# A helical minibinder against the DUF1801 protein of Robertkochia marina

The starting design is a 63-residue minibinder that lays helices 1 and 3 against the strands and loops of its target, a DUF1801 domain-containing protein from Robertkochia marina. Every structure and binding outcome here comes from prediction, with nothing measured.

Target sequence: MNPAEQYILQQKEPWRDFLLQLKVLVEKQVPEADLLFKYGIPFYYLKGRPFCYLLANKKYVDLGIVRGNRLTNNLDNLEKGKRQTVRSLRYKDPDDFDLEVLQTVLDEAAGLY

Starting design: MNELEEFRKYKGDAGVFHFVLENGTSKKAVKKIRKVFLKKTGGTEKEFKKFLKKIKKAVKELQ

Computed backbone of the complex, before any changes:
Amino acid sequence: MNPAEQYILQQKEPWRDFLLQLKVLVEKQVPEADLLFKYGIPFYYLKGRPFCYLLANKKYVDLGIVRGNRLTNNLDNLEKGKRQTVRSLRYKDPDDFDLEVLQTVLDEAAGLY
Amino acid sequence: MNELEEFRKYKGDAGVFHFVLENGTSKKAVKKIRKVFLKKTGGTEKEFKKFLKKIKKAVKELQ
Repeated sequence: MNPAEQYILQQKEPWRDFLLQLKVLVEKQVPEADLLFKYGIPFYYLKGRPFCYLLANKKYVDLGIVRGNRLTNNLDNLEKGKRQTVRSLRYKDPDDFDLEVLQTVLDEAAGLY
Repeated sequence: MNELEEFRKYKGDAGVFHFVLENGTSKKAVKKIRKVFLKKTGGTEKEFKKFLKKIKKAVKELQ
């Protein structure tokens, strides 16, 4: 079992199951992406460059989009904070999940590679 | 709970990476990271500088 999968399986519910779901969906939507373990988290690389990552903490799960500043769709669903380039689909509750938003964001982001 | 608490509890580099990604590497941010690092690890200033360099490189690679 690779370290990225171990990271996800070590999370407490509800985040463990939600992260497993996100992993499946990212890999289905962007099958060319390679899952690595970087910076202590599951990190997807596309065409050898950083693409997106999965991170959990006590408040939320983050699907971080590395080239998020270049996205033009779904901007009201993307968390910026103080970050210059990364944007996140930030889930404070698994029930906030929206499949169409996820798919559209990932498709646009993948198109930037 | 905040990103610094997650750093203390932290399963490797993730909490510090996330904190630096959200807050940058200002003198104030670095001072906070150093305090937590030295307390948690019992490490030296030299070990902290090596750790911080690794994290700064990681964040730069994303930009």

Along binder helix 1, Phe17 rests on target Tyr39, Ile41 and Phe43, and Leu21 on target Tyr53, Arg83 and Val86. Binder His18 and Glu22 add polar contacts. From helix 3, Leu62 reaches target Phe43, Pro50 and Val66.

Each variant is built on the best design so far, called the template, and compared with it. Changes are always in the binder.

## The polar contacts and the rim

The first variant combines Glu6→Ile and Gln63→Met. Glu6 lies against target Asn57, while Gln63, at the binder's tail, only grazes target Thr85. Predicted affinity goes down, and the model cannot place the binder reliably. Both changes put hydrophobic groups at edges lined with polar target residues, which may be a poor match. The template stays.

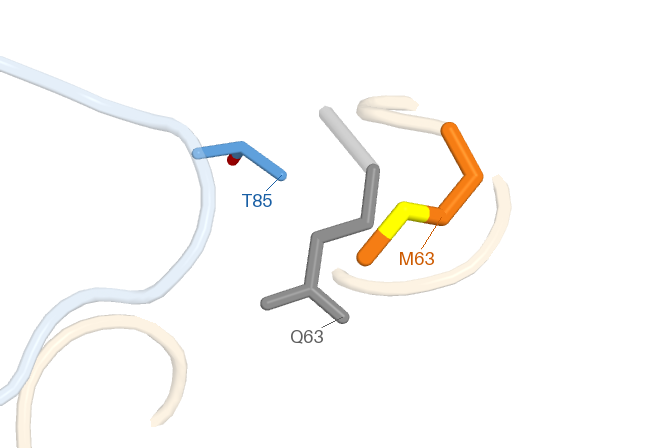
Gln63→Met beside target Thr85, with the old side chain gray, the new one orange and target residues blue, as in all the close-ups. Dashes in these pictures mark polar contacts in a single prediction; the text counts only contacts that most of the models share.

Next come Glu22→Gln and Glu61→Leu. Glu22 forms salt bridges with target Arg83 and Arg90, though it also sits near the negative charge of target Asp62. Glu61 hydrogen-bonds to target Tyr39. Engineered into the template, the pair loosens predicted binding and leaves the docking uncertain. Glutamine cannot form salt bridges and leucine's side chain cannot hydrogen-bond, so either could be responsible. Neither is kept.

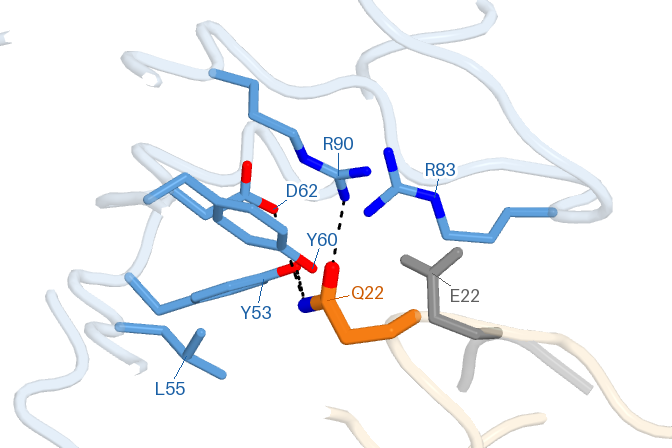
Glu22→Gln among target Tyr53, Leu55, Tyr60, Asp62, Arg83 and Arg90.

Lys11→Asp and Glu22→Val replace a lysine with no lasting target contact and the glutamate that pairs with the arginines. This variant's modelled grip is looser than before, with no dependable placement, and it is dropped. Valine is uncharged and favors helices less than glutamate does, although aspartate at position 11 could also weaken the helix.

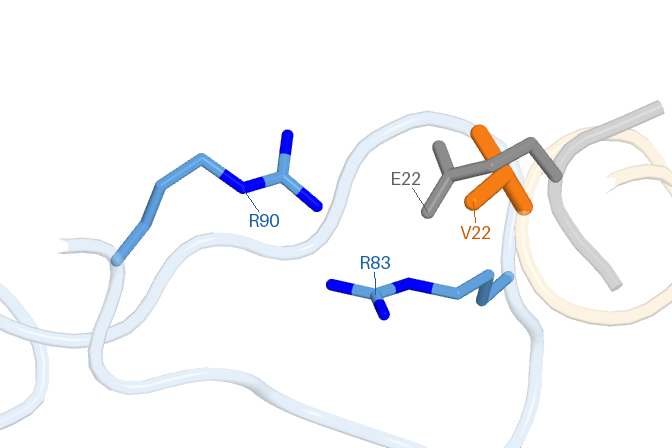
Glu22→Val next to target Arg83 and Arg90.

Consider Phe17→Trp with Glu22→Asp, which enlarges the ring on target Tyr39, Ile41 and Phe43 and shortens the salt-bridging side chain. The combination hurts predicted binding, and no clear binding mode emerges. Aspartate keeps the charge but may lack the reach, while tryptophan may crowd the site. The template is unchanged.

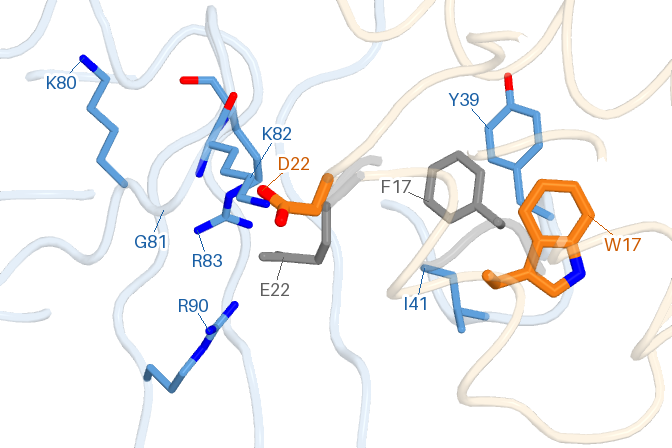
Phe17→Trp and Glu22→Asp, laid onto the template's pose, with target residues including Tyr39, Ile41, Arg83 and Arg90.

Ala58→Leu enlarges a helix 3 residue that touches target Tyr39. Predicted affinity stays about the same. Leucine still meets Tyr39, and binder Phe17 picks up target Tyr53. Meanwhile binder His18 stops packing against target Tyr60, and Glu22 is no longer close to target Asp62. These small trades seem to cancel, and the template keeps alanine.

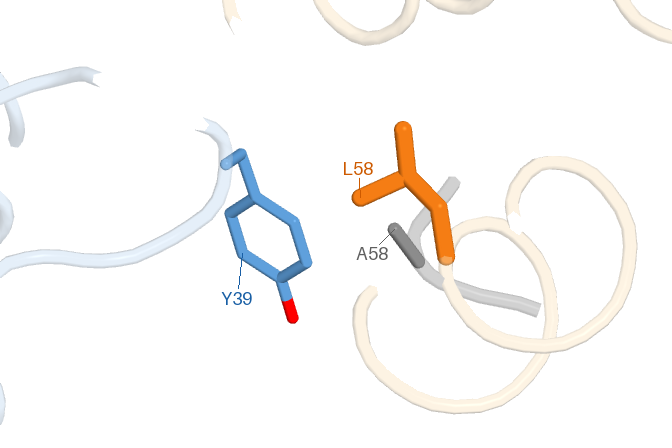
Ala58→Leu against target Tyr39.

## Helices 2 and 3 away from the contact surface

Ala29→Gln in helix 2 and Phe51→Val in helix 3 alter residues that make no consistent contact with the target. Built into the template, they tighten predicted binding by a large margin. Neither new side chain engages the target, but the binder shifts its position. Its Tyr10 now packs against target Phe37, Phe17 against target Tyr53, and Ile55 against target Tyr39. The changes may reshape the helical bundle so that existing side chains fit better, though their separate roles are unknown. This variant becomes the template.

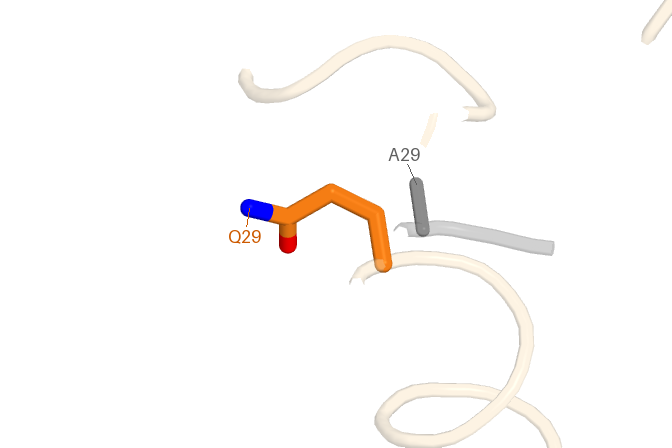
Ala29→Gln, with no target residue near enough to be drawn.

## The central patch and its borders

Glu6→Leu is paired with Leu21→Ile. In the new template Glu6 only brushes target Gln6, whereas Leu21 nestles among target Tyr53, Arg83 and Val86. The variant's predicted grip is far looser, and its position on the target is unresolved. Isoleucine matches leucine in size but branches next to the backbone, which may spoil the fit. Leu6 could also contribute, and both are discarded.

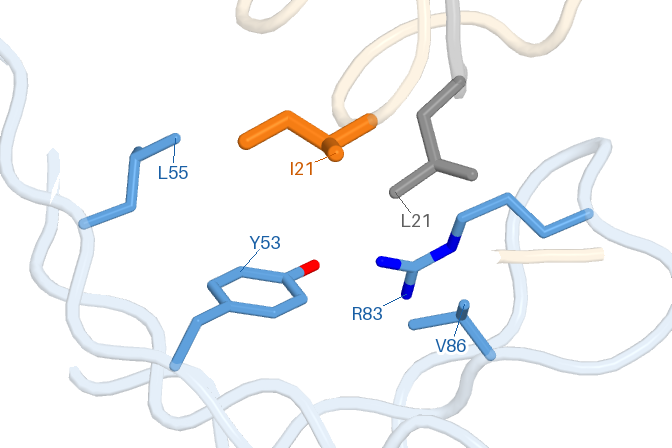
Leu21→Ile among target Tyr53, Leu55, Arg83 and Val86.

Take His18→Ile together with Leu62→Ser. His18 packs against target Leu55 and Tyr60 and hydrogen-bonds to the latter. Leu62 covers target Phe43, Pro50 and Val66, with a backbone hydrogen bond to target Thr85. The pair badly hurts predicted binding, leaving no trustworthy model of the complex. Isoleucine cannot supply histidine's hydrogen bond, and serine is probably too small and polar for the hydrophobic patch. The template stands.

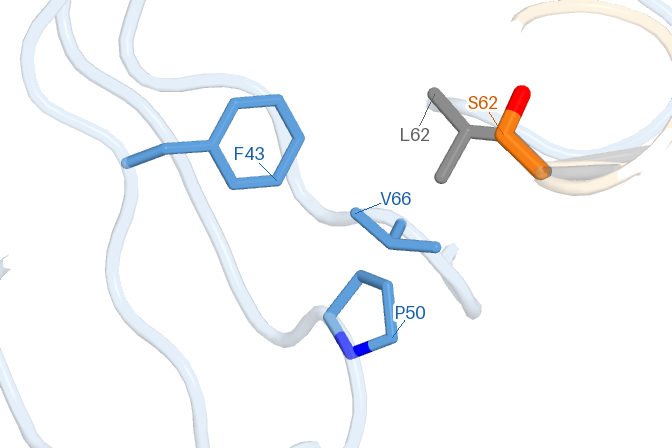
Leu62→Ser, laid onto the template's pose, with target Phe43, Pro50 and Val66.

Lys11→Gln and Asp13→Leu change a lysine that stays clear of the target and an aspartate lying on target Tyr39. Predicted affinity goes up. Gln11 also stays clear, while Leu13 touches both Tyr39 and target Gly40. A nonpolar side chain plausibly suits the aromatic ring better than a carboxylate, which is costly to strip of water. Gln11 may share the credit, and both enter the template.

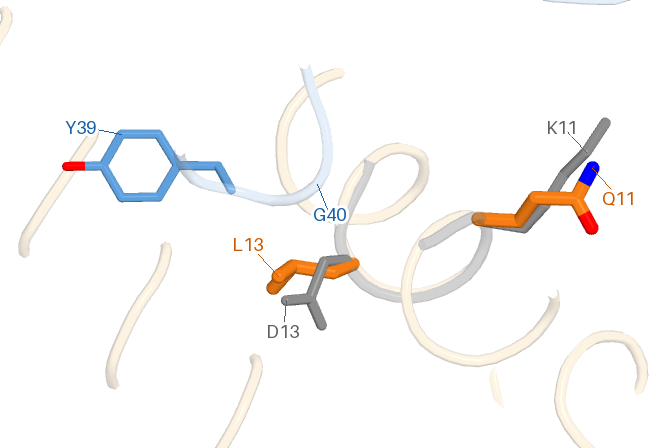
Asp13→Leu and Lys11→Gln, with target Tyr39 and Gly40.

Phe17→Trp now comes alone, at a position touching target Tyr39, Ile41, Phe43 and Tyr53. Introduced into the template, it loosens predicted binding. Tryptophan keeps the same partners, but binder Leu62 loses contact with target Phe43. The larger ring seems to gain nothing while displacing a neighbor, so phenylalanine stays.

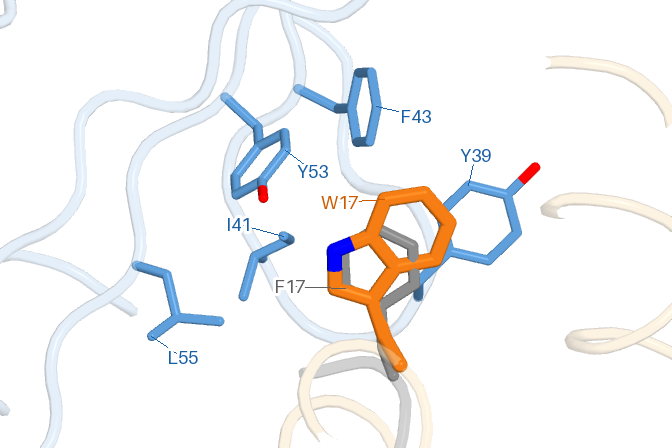
Phe17→Trp among target Tyr39, Ile41, Phe43, Tyr53 and Leu55.

Tyr10→Trp and Leu21→Ala enlarge the ring on target Phe37 and Gly40 and trim the side chain on target Tyr53, Arg83 and Val86. The modelled grip is much looser than before. Trp10 keeps Phe37 but exchanges Gly40 for target Pro3 and Gln6. Ala21 only skims Arg83, and binder Glu22 is no longer near target Asp62. The gap left at position 21 is a likely cause, though Trp10 is not tested separately. Neither is retained.

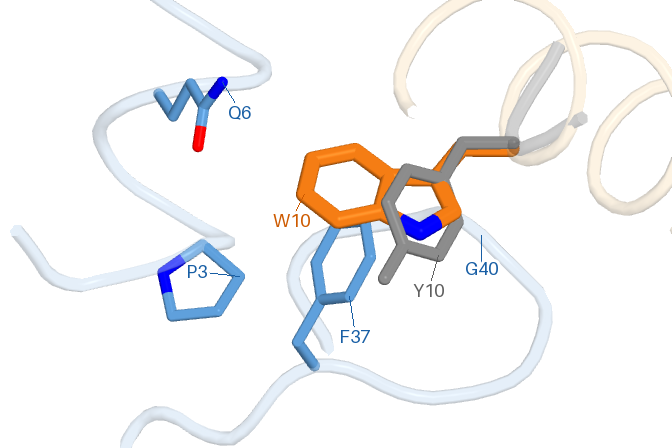
Tyr10→Trp with target Pro3, Gln6, Phe37 and Gly40.

Turn to Phe17→Met, which puts a flexible chain in place of the ring against target Tyr39, Ile41, Phe43 and Tyr53. It severely hurts predicted binding, and the binder finds no convincing seat. Hydrophobicity alone is apparently not enough, since methionine lacks the flat, rigid face that suits these largely aromatic neighbors. The template keeps Phe17.

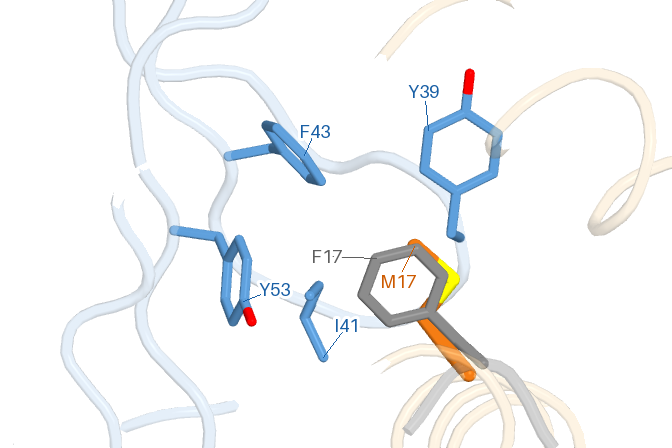
Phe17→Met among target Tyr39, Ile41, Phe43 and Tyr53.

Leu21→Arg and Glu22→Tyr replace both the leucine on target Tyr53, Arg83 and Val86 and the glutamate bridging target Arg83 and Arg90. Predicted affinity goes down steeply, and the arrangement of the complex is uncertain. Adding a positive charge beside the target's arginines while removing their negative partner is probably unfavorable, as may be the extra bulk. The variant is set aside.

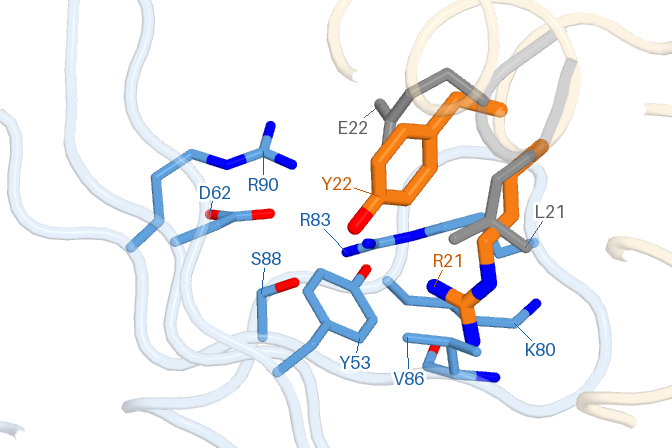
Leu21→Arg and Glu22→Tyr, laid onto the template's pose, with target residues including Tyr53, Asp62, Arg83, Val86 and Arg90.

His18→Gln changes the residue that packs against target Leu55 and Tyr60 and hydrogen-bonds to Tyr60. Placed in the template, it weakens predicted binding. Glutamine preserves the hydrogen bond and the Leu55 contact but no longer packs against Tyr60. That suggests histidine's ring matters as well as its polarity, and His18 remains.

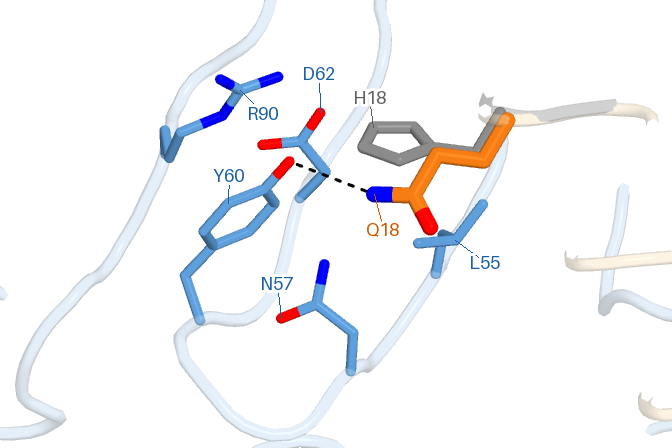
His18→Gln with target Leu55, Asn57, Tyr60, Asp62 and Arg90.

## Along helix 1 and across to helix 3

Phe7→Ile and Gly15→Asn involve a phenylalanine resting on target Gln10 and a glycine with no regular target contact. This variant's predicted grip is tighter than before. Ile7 still rests on Gln10 and Asn15 finds no partner, so the contacts do not explain the gain. Replacing a flexible glycine may steady helix 1, but the two changes cannot be separated. Both join the template.

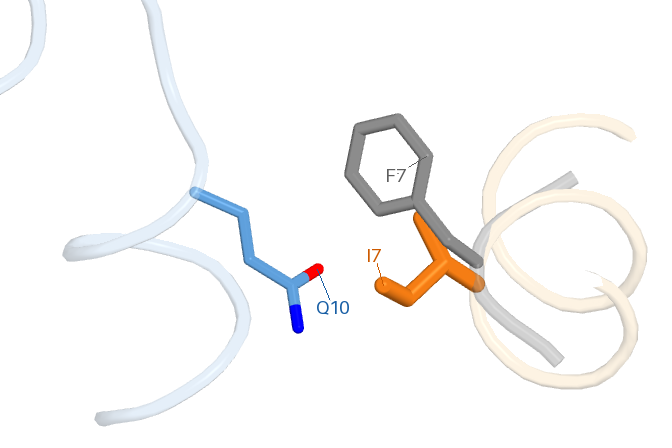
Phe7→Ile against target Gln10.

Now consider Tyr10→Ile with Phe17→Ile. Tyr10 lies on target Phe37 and Gly40, and Phe17 on target Tyr39, Ile41, Phe43 and Tyr53. The pair greatly hurts predicted binding, and the model settles on no reliable docking. Shorter, branched side chains probably cannot cover the same surfaces as the rings, in line with the methionine result at position 17. Both aromatics stay.

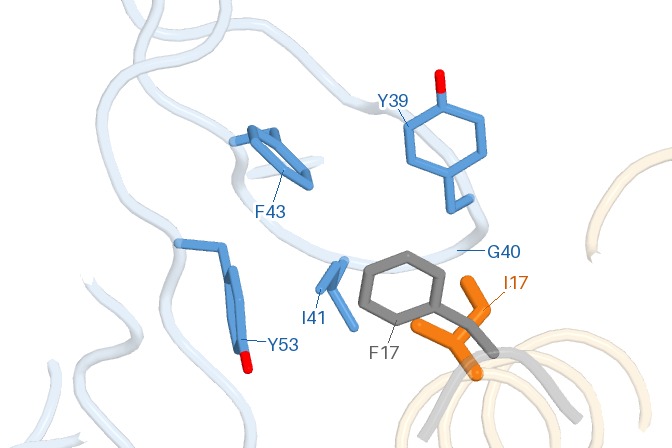
Phe17→Ile with target Tyr39, Gly40, Ile41, Phe43 and Tyr53.

Leu21→Tyr and Ala58→Pro alter the leucine among target Tyr53, Arg83 and Val86 and the alanine touching target Tyr39. Predicted affinity falls sharply, with the binder's placement left in doubt. Tyrosine may be too large for the leucine's site, and proline is likely to disrupt helix 3. Either could suffice, and neither is carried forward.

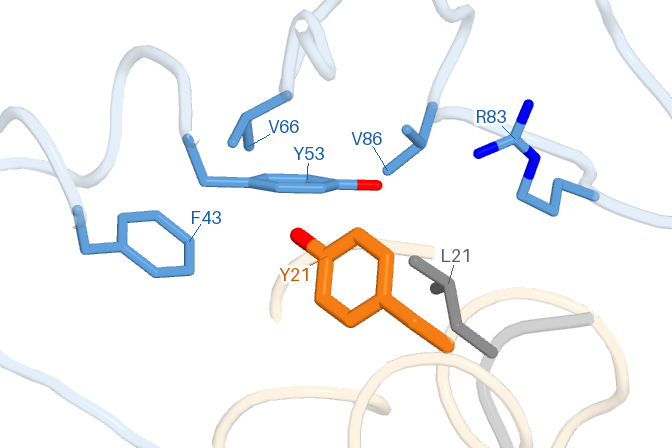
Leu21→Tyr among target Phe43, Tyr53, Val66, Arg83 and Val86.

Lys9→Tyr changes a helix 1 residue with no persistent target contact. Engineered into the template, it tightens predicted binding. Tyrosine does not engage the target either, so the contacts offer no explanation, and any effect is presumably indirect. The change is kept.

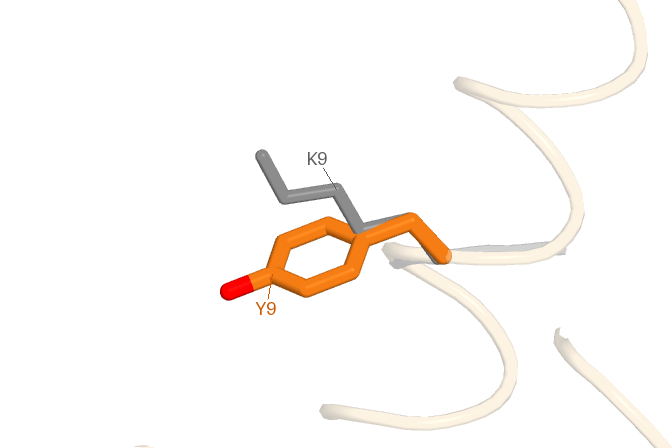
Lys9→Tyr, with no target residue close enough to be drawn.

## The whole interface

The best design overall carries Phe7→Ile, Lys9→Tyr, Lys11→Gln, Asp13→Leu, Gly15→Asn, Ala29→Gln and Phe51→Val. It is predicted to bind far better than the starting design, and its interface is modelled with confidence.

Final design: MNELEEIRYYQGLANVFHFVLENGTSKKQVKKIRKVFLKKTGGTEKEFKKVLKKIKKAVKELQ

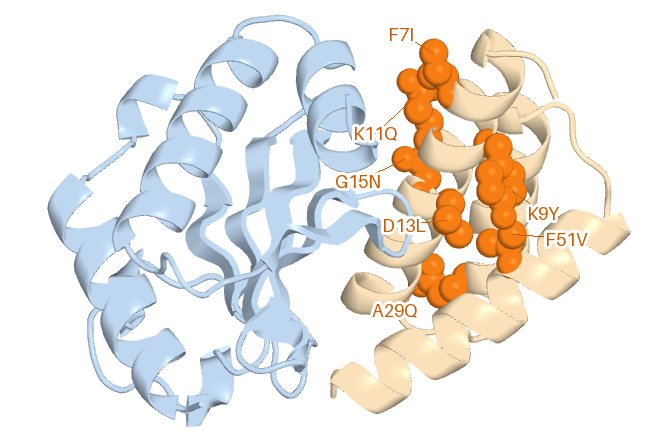
The whole final complex, with the target pale blue, the binder pale orange and the side chains that differ from the start as orange spheres.

The predictions favor a closely fitted hydrophobic center. Binder position 17 does best with phenylalanine against target Tyr39, Ile41, Phe43 and Tyr53, where both tryptophan and methionine fall short. Position 18 prefers histidine, which offers target Tyr60 both a ring and a hydrogen bond.

The models also favor Leu21 against target Tyr53, Arg83 and Val86, Glu22 bridging target Arg83 and Arg90, Leu62 over target Phe43, Pro50 and Val66, and Tyr10 on target Phe37 and Gly40. This evidence is less direct, because those positions change only alongside others.

Around target Tyr39, the predictions favor nonpolar cover from binder Leu13, Ile55 and Ala58, with no benefit from a leucine at 58. They argue against resizing the central side chains, removing the negative charge at 22, adding a positive one at 21 or putting proline in helix 3. Positions off the interface deserve attention too, since the largest predicted gain comes from a pair of changes that make no steady contact with the target.